Substitutions in a nanobody designed against a Chloroflexota nucleotidyltransferase domain-containing protein

The target, a nucleotidyltransferase domain-containing protein from Chloroflexota: MVASQVELATKIDDFVYRLRSAVRVELVILYGSHARGKANEWSDIDIAVVSPEFEGKSAFEVQEIIARSTVGRAYRISPIGYPSSEYHNPRRHPFLGEIIRTGRVVYEARRD

The starting nanobody, numbered sequentially along its chain: QVQLVESGGGSVQAGGSLRLSCAASGSTSSIHAVGWFRQAPGKEREGVAALRLRLDVPYYADSVKGRFTVSLDNAKNTVYLQMNSLKPEDTALYYCAAAIVLIFDYLNPEKYAYWGQGTQVTVSA

This is the structural model for those sequences.
């Protein structure tokens, strides 16, 4: 309940802290069961990471960048990375469109 | 449980500066964000500034951007609000508040669970 929500905030902030030391993070969206309020203690923390540095990279390359940037955490975070261009024009990406529609932005970089 | 105590309020002339302090005690490692709020007589409490502590990300109301700065002293478990170029419109009772869960609108007082008693700031013309 409150304890699990404190852990969620801590885990997300730890993840973002580590990731943004390695890549420029435009925003992070929480989706899935945690965003719907239906998570249990075994649920993964599903997040989408949007970055301009993911442009032109394969899904495998993006996941490798994220994995290397966040090594050493035994959290149940399931990150998926998307280039900023796809976030701003998601029409061809039904899953990303669903994430944007149903998710909650949990981090957004300040504008330059 | 989190306890918050504000200090540093007072009276200054327009153009002056004050620094407010929000000292936290109790389960301070669980604090996600600290916000500063103010309430003038006859007005609703409004968000002024907030700090997402782990990420060191500040948030400011448009009315105070460039004049106010929020910061953290981890060693003292204290969040500061530096208020420069004060205007009579800044006159209010200032509160600090803490959130221990993830929030999405850092200047919304309804998102904060723990509150200090408030400190008065009065800016004369």
């Amino acid at each position: 309940m409150v304890a699990s929500q404190v852990e969620l905030a801590t885990k997300i902030d730890d993840f973002v802290y580590r990731l943004r030391s390695a890549v420029r993070v435009e925003l992070v969206i929480l989706y899935g069961s945690h965003a719907r309020g239906k998570a249990n203690e075994w649920s993964d923390i599903d997040i989408a990471v949007v970055s301009p540095e993911f442009e032109g990279k394969s899904a495998f390359e993006v996941q490798e960048i994220i994995a290397r940037s966040t090594v050493g955490r035994a959290y149940r975070i399931s990150p998926i990375g998307y280039p900023s261009s796809e976030y701003h024009n998601p029409r061809r990406h039904p899953f990303l469109g669903e994430i944007i529609r149903t998710g909650r932005v949990v981090y957004e970089a300040r504008r330059d | 449980q989190v306890q918050l105590v504000e200090s540093g309020g007072g009276s200054v002339q327009a153009g002056g500066s004050l620094r407010l302090s929000c000292a936290a005690s109790g389960s301070t490692s669980s604090i996600h964000a600290v916000g500063w709020f103010r309430q003038a007589p006859g007005k609703e409490r409004e968000g002024v500034a907030a700090l997402r502590l782990r990420l060191d990300v500040p948030y400011y109301a448009d009315s105070v951007k460039g004049r106010f700065t929020v910061s953290l002293d981890n060693a003292k478990n204290t969040v500061y609000l530096q208020m420069n170029s004060l205007k009579p419109e800044d006159t209010a009772l200032y509160y600090c508040a803490a959130a221990i869960v993830l929030i999405f609108d850092y200047l919304n007082p309804e998102k904060y669970a723990y509150w200090g008693q408030g400190t008065q700031v009065t800016v004369s013309a």

All structures and outcomes were computed predictions, and none was measured in the laboratory.

The first design, Val57Gln/Val101Ile, was predicted to strengthen binding and became the best design so far. In the binder's CDR2, Val57 had only grazed target Arg20, Tyr107 and Arg110, whereas the longer, polar glutamine packed against Arg110, a plausible source of the gain. In CDR3, Ile101 lay against target Gln5 as valine had.

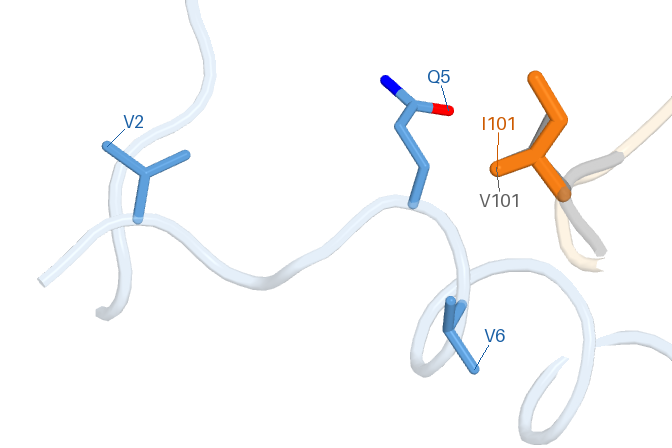
Val101Ile near target Val2, Gln5 and Val6, with the old side chain gray, the new one orange and target residues blue. In every panel, a dashed line is a polar contact in that particular model; the discussion ignores those that don't recur across predictions.

Thr28Ile/Ile101Val left the modelled interaction about the same and was not kept. Binder position 28, in CDR1, made no steady contact either way, and Val101 still met target Gln5. This suggested that Gln57 had contributed more to the earlier gain than Ile101.

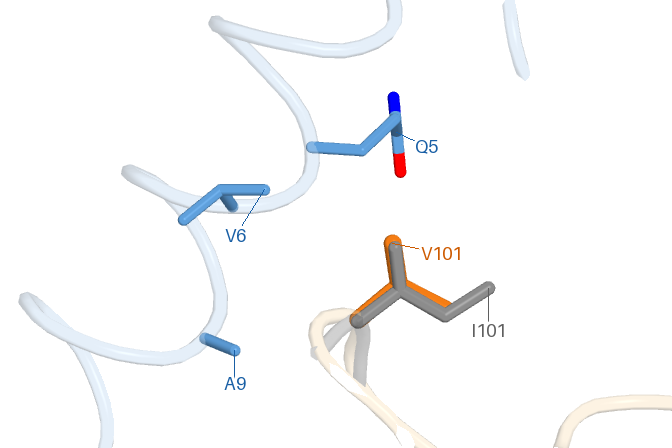
Ile101Val beside target Gln5, Val6 and Ala9.

Pro58Tyr/Leu102Phe/Phe104Glu was predicted to weaken binding greatly. Tyr58 made a backbone hydrogen bond to target Arg110, where proline had packed, and Phe102 added target Ile12 to leucine's contacts with Leu8, Ala9 and Val106. However, Glu104 lost the phenyl ring's packing on target strand residues Arg104 and Val106, perhaps the costliest change, and binder Arg54 left target Tyr17.

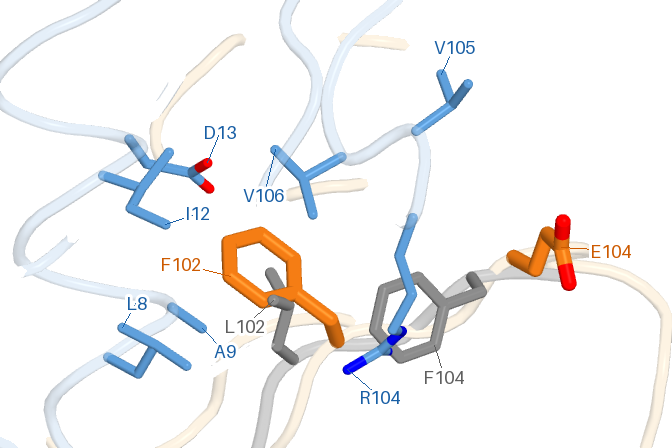
Leu102Phe and Phe104Glu with target Leu8, Ala9, Ile12, Arg104 and Val106.

With Ile100Thr/Leu102Arg, the modelled interaction became much weaker, and the binder could not be placed reliably. Its Ile100 had rested on target Val6, and its Leu102 between the target's helix and strand. Both surfaces were nonpolar and probably suited neither a hydroxyl nor a charge.

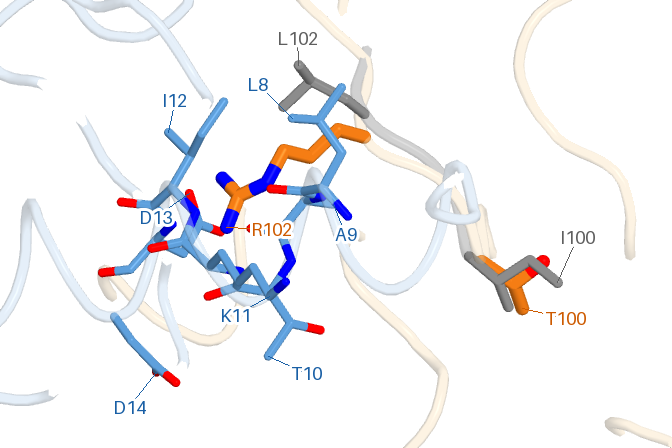
Leu102Arg and Ile100Thr, laid onto the earlier pose, near target Leu8, Ala9 and Ile12.

Leu55Ile/Ile101Met/Phe104Tyr also sharply weakened predicted binding, leaving no dependable model of the complex. Binder Leu55 had packed against target Asp13, Val16, Tyr17, Arg20 and Tyr107, with a backbone hydrogen bond to Arg20. Isoleucine branches nearer the backbone and may have fitted poorly there, although either CDR3 substitution could have contributed.

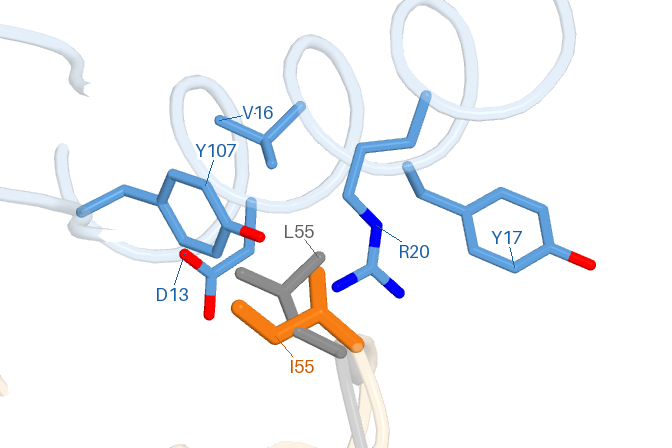
Leu55Ile among target Asp13, Val16, Tyr17, Arg20 and Tyr107.

For Ile101Leu/Leu102Phe/Phe104Tyr, predicted binding was far weaker and the binder's position uncertain. The design altered the CDR3 contacts with target Gln5, Leu8, Ala9, Arg104 and Val106 together. Since Phe102 had been accommodated in an earlier complex, its bulk alone seemed an incomplete explanation.

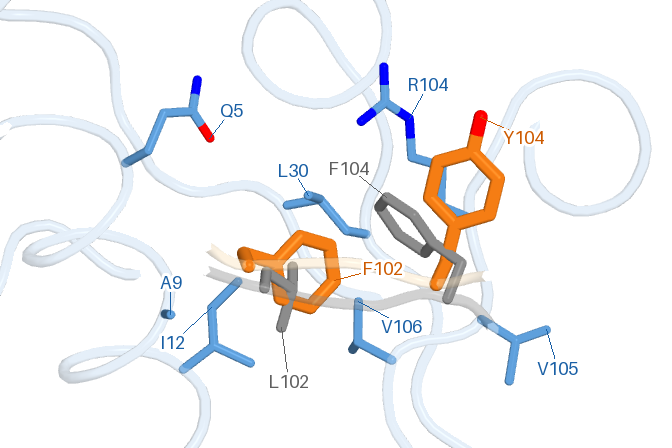
Leu102Phe and Phe104Tyr near target Ala9, Ile12, Arg104 and Val106.

Pro58Val/Leu102Tyr/Phe104Leu weakened the modelled interaction severely. No reliable complex emerged, so any explanation rested on the old contacts. The binder gave up a rigid proline beside target Arg110, and exchanged the aliphatic and aromatic character of two residues that shared target Val106, suggesting that shape mattered as well as hydrophobicity.

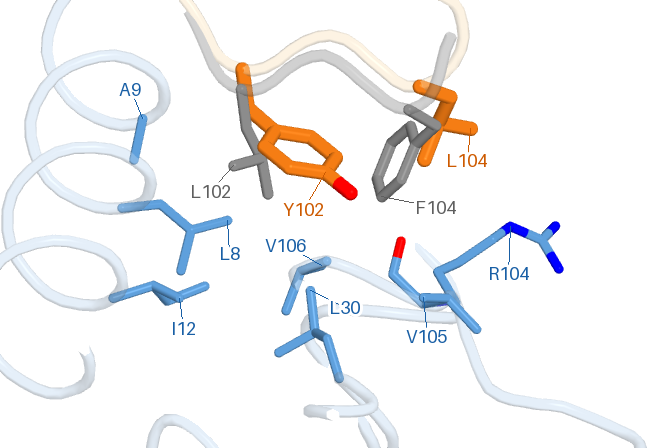
Leu102Tyr and Phe104Leu near target Leu8, Ala9, Arg104 and Val106.

His32Phe/Gln57Met was predicted to weaken binding substantially. Met57 packed on target Tyr107 as well as Arg110, and Phe32 in CDR1 kept histidine's contact with target Ala9. The phenyl ring, however, lay against target Asp13 without the hydrogen bond histidine had supplied, and covering a carboxylate this way was probably unfavorable.

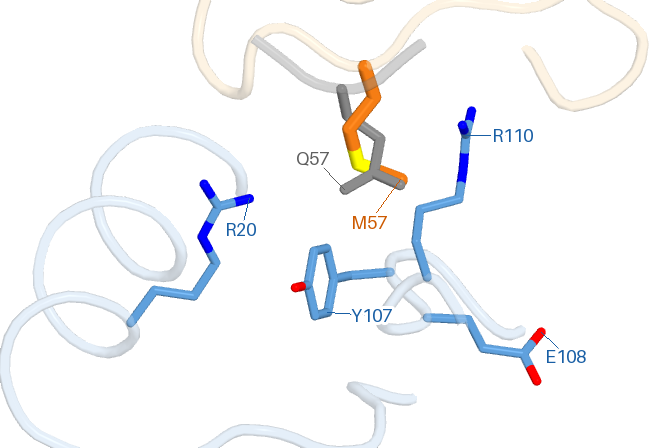
Gln57Met with target Arg20, Tyr107, Glu108 and Arg110.

A large drop in predicted binding followed Ile100Glu/Ala113Asp. Glu100 lost isoleucine's packing on target Val6, which binder Ile101 took up, and binder Leu102 lost target Leu8. Position 113 made no steady contact before or after, so the two acids may have acted partly by shifting CDR3.

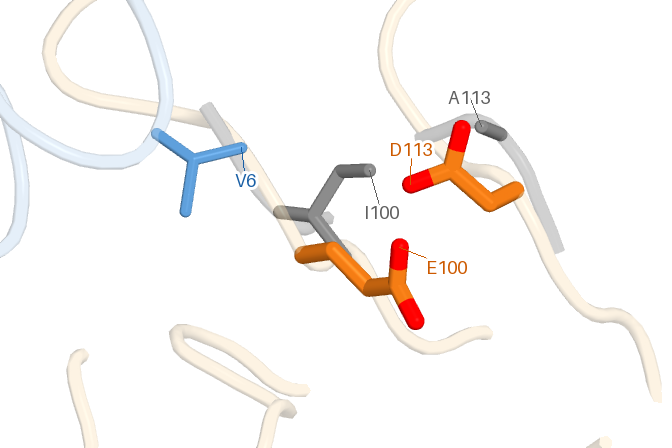
Ile100Glu and Ala113Asp, with target Val6.

Ile100Glu/Ile101Glu produced essentially no change in the modelled interaction and was not retained. Glu100 only brushed target Gln5, Val6 and Ala9, Glu101 still packed on Gln5, and binder Arg54 lost target Tyr17. This part of CDR3 could apparently tolerate acids, so Glu100 alone was unlikely to explain the preceding loss.

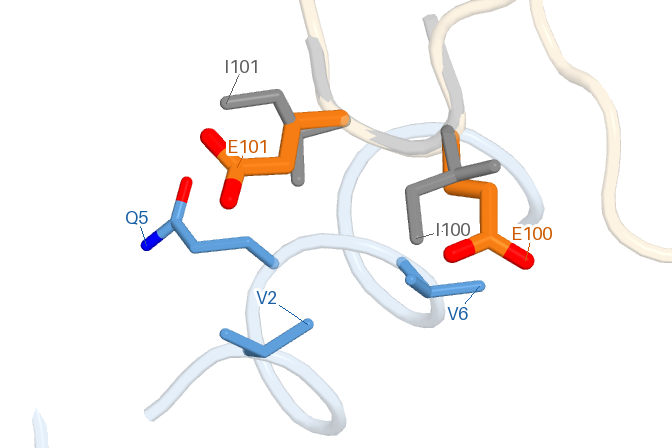
Ile101Glu and Ile100Glu beside target Val2, Gln5 and Val6.

The modelled interaction was far weaker with His32Glu/Arg52His, which gave no trustworthy placement. Binder Arg52, in CDR2, had formed a salt bridge with target Asp13 and a hydrogen bond to the backbone of target Val106. The shorter, largely neutral histidine probably could not span both, while Glu32 would have brought like charge toward Asp13.

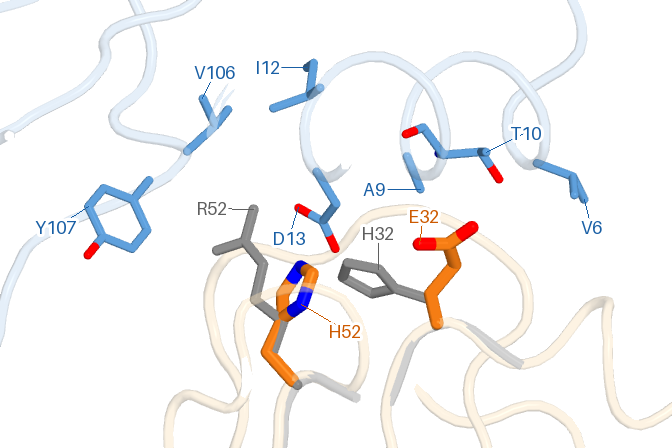
Arg52His and His32Glu, laid onto the earlier pose, near target Asp13 and Val106.

Arg52His/Leu55Phe/Ile100Leu likewise caused a steep fall in predicted binding, with the complex left uncertain. It removed the same arginine, put a bulky ring where leucine had fitted beside target Val16 and Tyr17, and reshaped the side chain that had met target Val6.

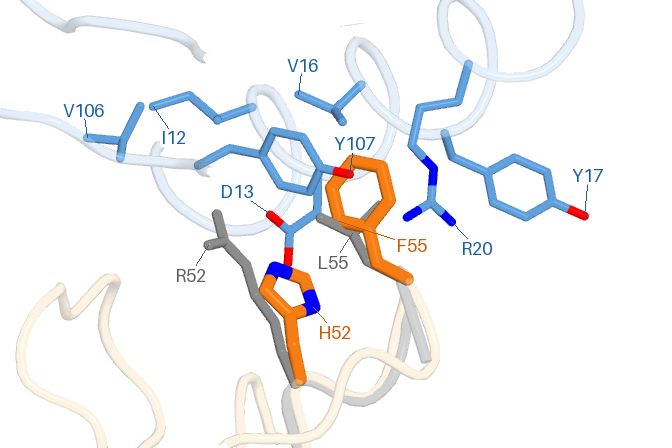
Leu55Phe and Arg52His, laid onto the earlier pose, with target Asp13, Val16, Tyr17 and Val106.

Ser30Asp/Arg52Ile/Ile100Leu made the modelled interaction much weaker, again without a settled binding position. Binder Ser30 had made no steady contact, and Leu100 preserved hydrophobicity. The likeliest cause was Ile52, whose side chain could form neither of arginine's polar bonds.

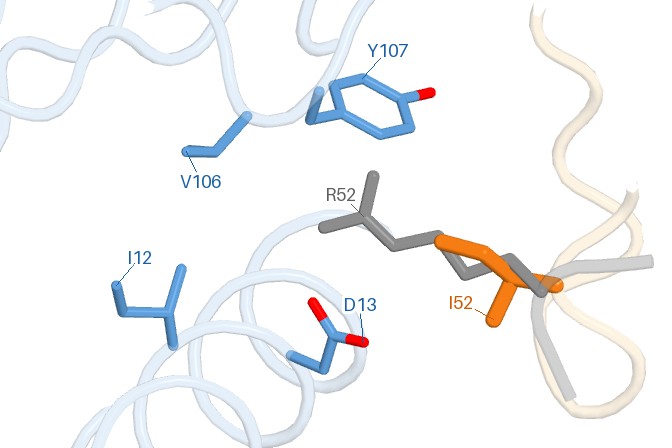
Arg52Ile near target Ile12, Asp13, Val106 and Tyr107.

Arg52Lys/Leu55Phe/Leu102Lys was predicted to weaken binding markedly and yielded no credible complex. Lys52 kept the charge but lacked the guanidinium group that had linked target Asp13 and Val106. It was not tested fairly, because the two leucines that had packed against helix and strand were also replaced.

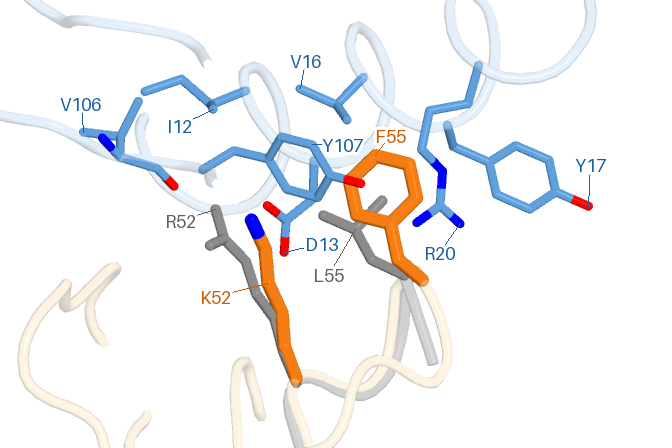
Leu55Phe and Arg52Lys, laid onto the earlier pose, near target Asp13, Tyr17 and Val106.

With Leu53Pro/Gln57Ile/Ile101Phe, predicted binding fell heavily and the binder's placement became doubtful. Its Leu53 had made no steady contact, while Gln57 and Ile101 had met target Arg110 and Gln5. Hydrophobic replacements may have suited these polar partners poorly, but the contacts did not identify a cause.

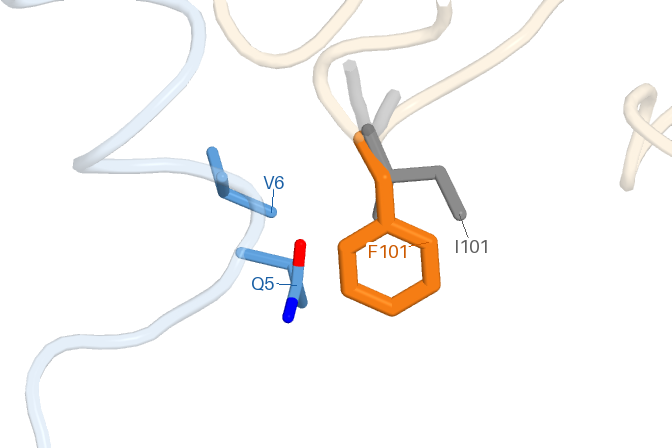
Ile101Phe, laid onto the earlier pose, beside target Gln5 and Val6.

Arg54Lys/Gln57Tyr greatly weakened the modelled interaction, and no dependable pose was found. Binder Arg54 had packed on target Asp13 and Tyr17 and formed a salt bridge with Asp14. Lysine may have reproduced these contacts poorly, or Tyr57 may have crowded target Arg110.

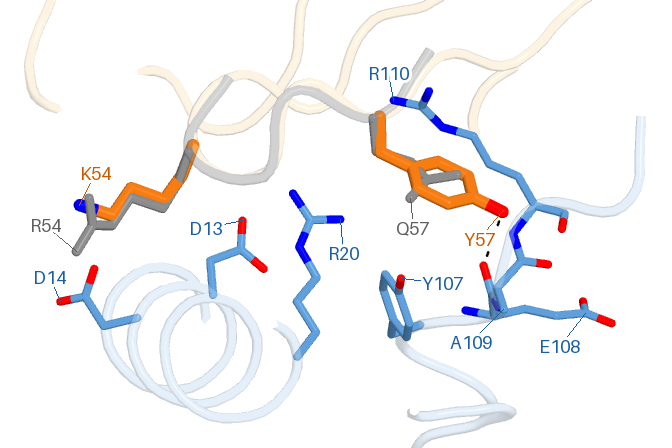
Gln57Tyr and Arg54Lys with target Asp13, Asp14, Tyr107 and Arg110.

Arg54Phe/Leu55Phe/Phe104Trp was also predicted to bind far more weakly, with no reliable arrangement of the two proteins. Phe54 could not form a salt bridge with target Asp14, and the larger residues at binder positions 55 and 104 may have overfilled their sites near target Tyr107 and Val106.

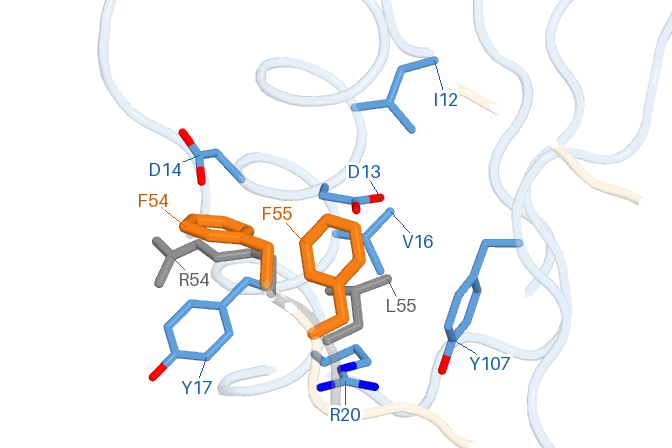
Leu55Phe and Arg54Phe, laid onto the earlier pose, near target Asp13, Asp14, Tyr17 and Tyr107.

Thr28Ile/Leu53Pro/Lys111Glu strengthened the modelled interaction and became the best design so far. None of these positions made a steady contact before or after. Instead, binder Arg54 moved its salt bridge from target Asp14 to Asp13 and traded packing on Tyr17 for Thr10, while binder Ile101 gained target Val6. Proline may have reshaped CDR2 beside Arg54, although its effect was not isolated, and it had also appeared in a much weaker design.

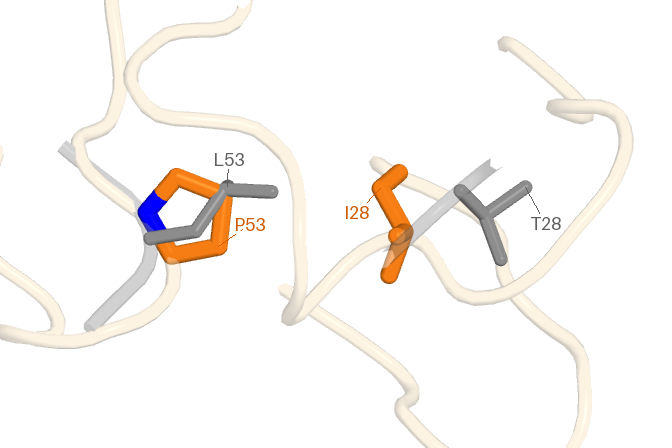
Thr28Ile and Leu53Pro, with the old binder laid onto the new pose and no target residue close enough to draw.

Made on this new background, Arg52Tyr/Ile101Lys was predicted to weaken binding drastically and was discarded. The binder could no longer be placed with confidence. Tyr52 lacked the charge to pair with target Asp13, and Lys101 replaced a hydrophobic side chain that had packed on target Gln5 and Val6.

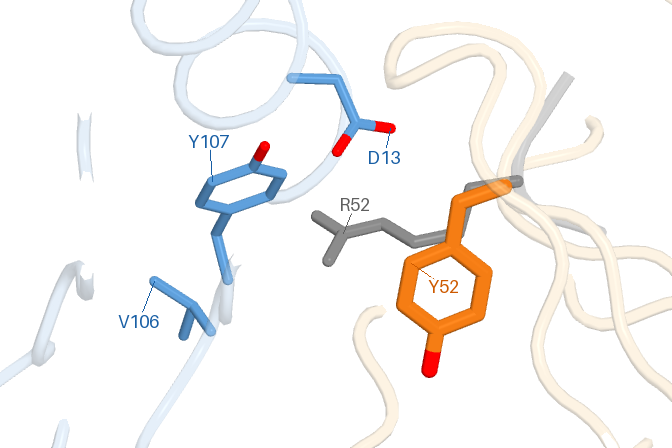
Arg52Tyr, laid onto the earlier pose, near target Asp13, Val106 and Tyr107.

The best design overall carried Thr28Ile/Leu53Pro/Val57Gln/Val101Ile/Lys111Glu. It was predicted to bind much more strongly than the starting nanobody, although its modelled interface was only moderately certain.

Its sequence: QVQLVESGGGSVQAGGSLRLSCAASGSISSIHAVGWFRQAPGKEREGVAALRPRLDQPYYADSVKGRFTVSLDNAKNTVYLQMNSLKPEDTALYYCAAAIILIFDYLNPEEYAYWGQGTQVTVSA

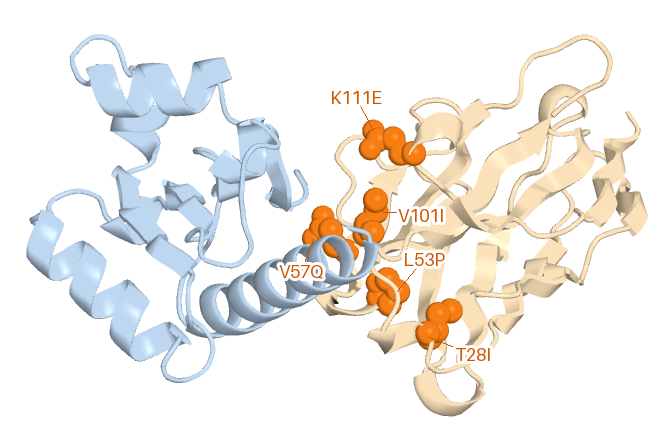
The final complex, with the target pale blue, the binder pale orange and side chains differing from the start as orange spheres.

Taken together, the predictions favored a binder that surrounded target Asp13 with polar partners: a hydrogen bond from His32 and salt bridges from Arg52 and Arg54, with Arg52 also reaching the backbone of target Val106 and Arg54 hydrogen bonding to target Thr10. Around this center they favored closely fitted hydrophobic side chains: Leu55 against target Val16, Tyr17, Arg20 and Tyr107, Leu102 against target Leu8, Ala9, Ile12 and Val106, and Phe104 against target Arg104 and Val106. Glutamine suited binder position 57, finally beside target Tyr107, while positions 100 and 101 favored isoleucine less strictly and tolerated a pair of glutamates.

Every design that replaced binder His32, Arg52, Arg54, Leu55, Leu102 or Phe104 was predicted to bind far more weakly, although none changed one of them alone. The predictions therefore argued against removing the partners of Asp13 or adding charge or bulk at the hydrophobic core, and favored varying the interface's edge and nearby loop positions.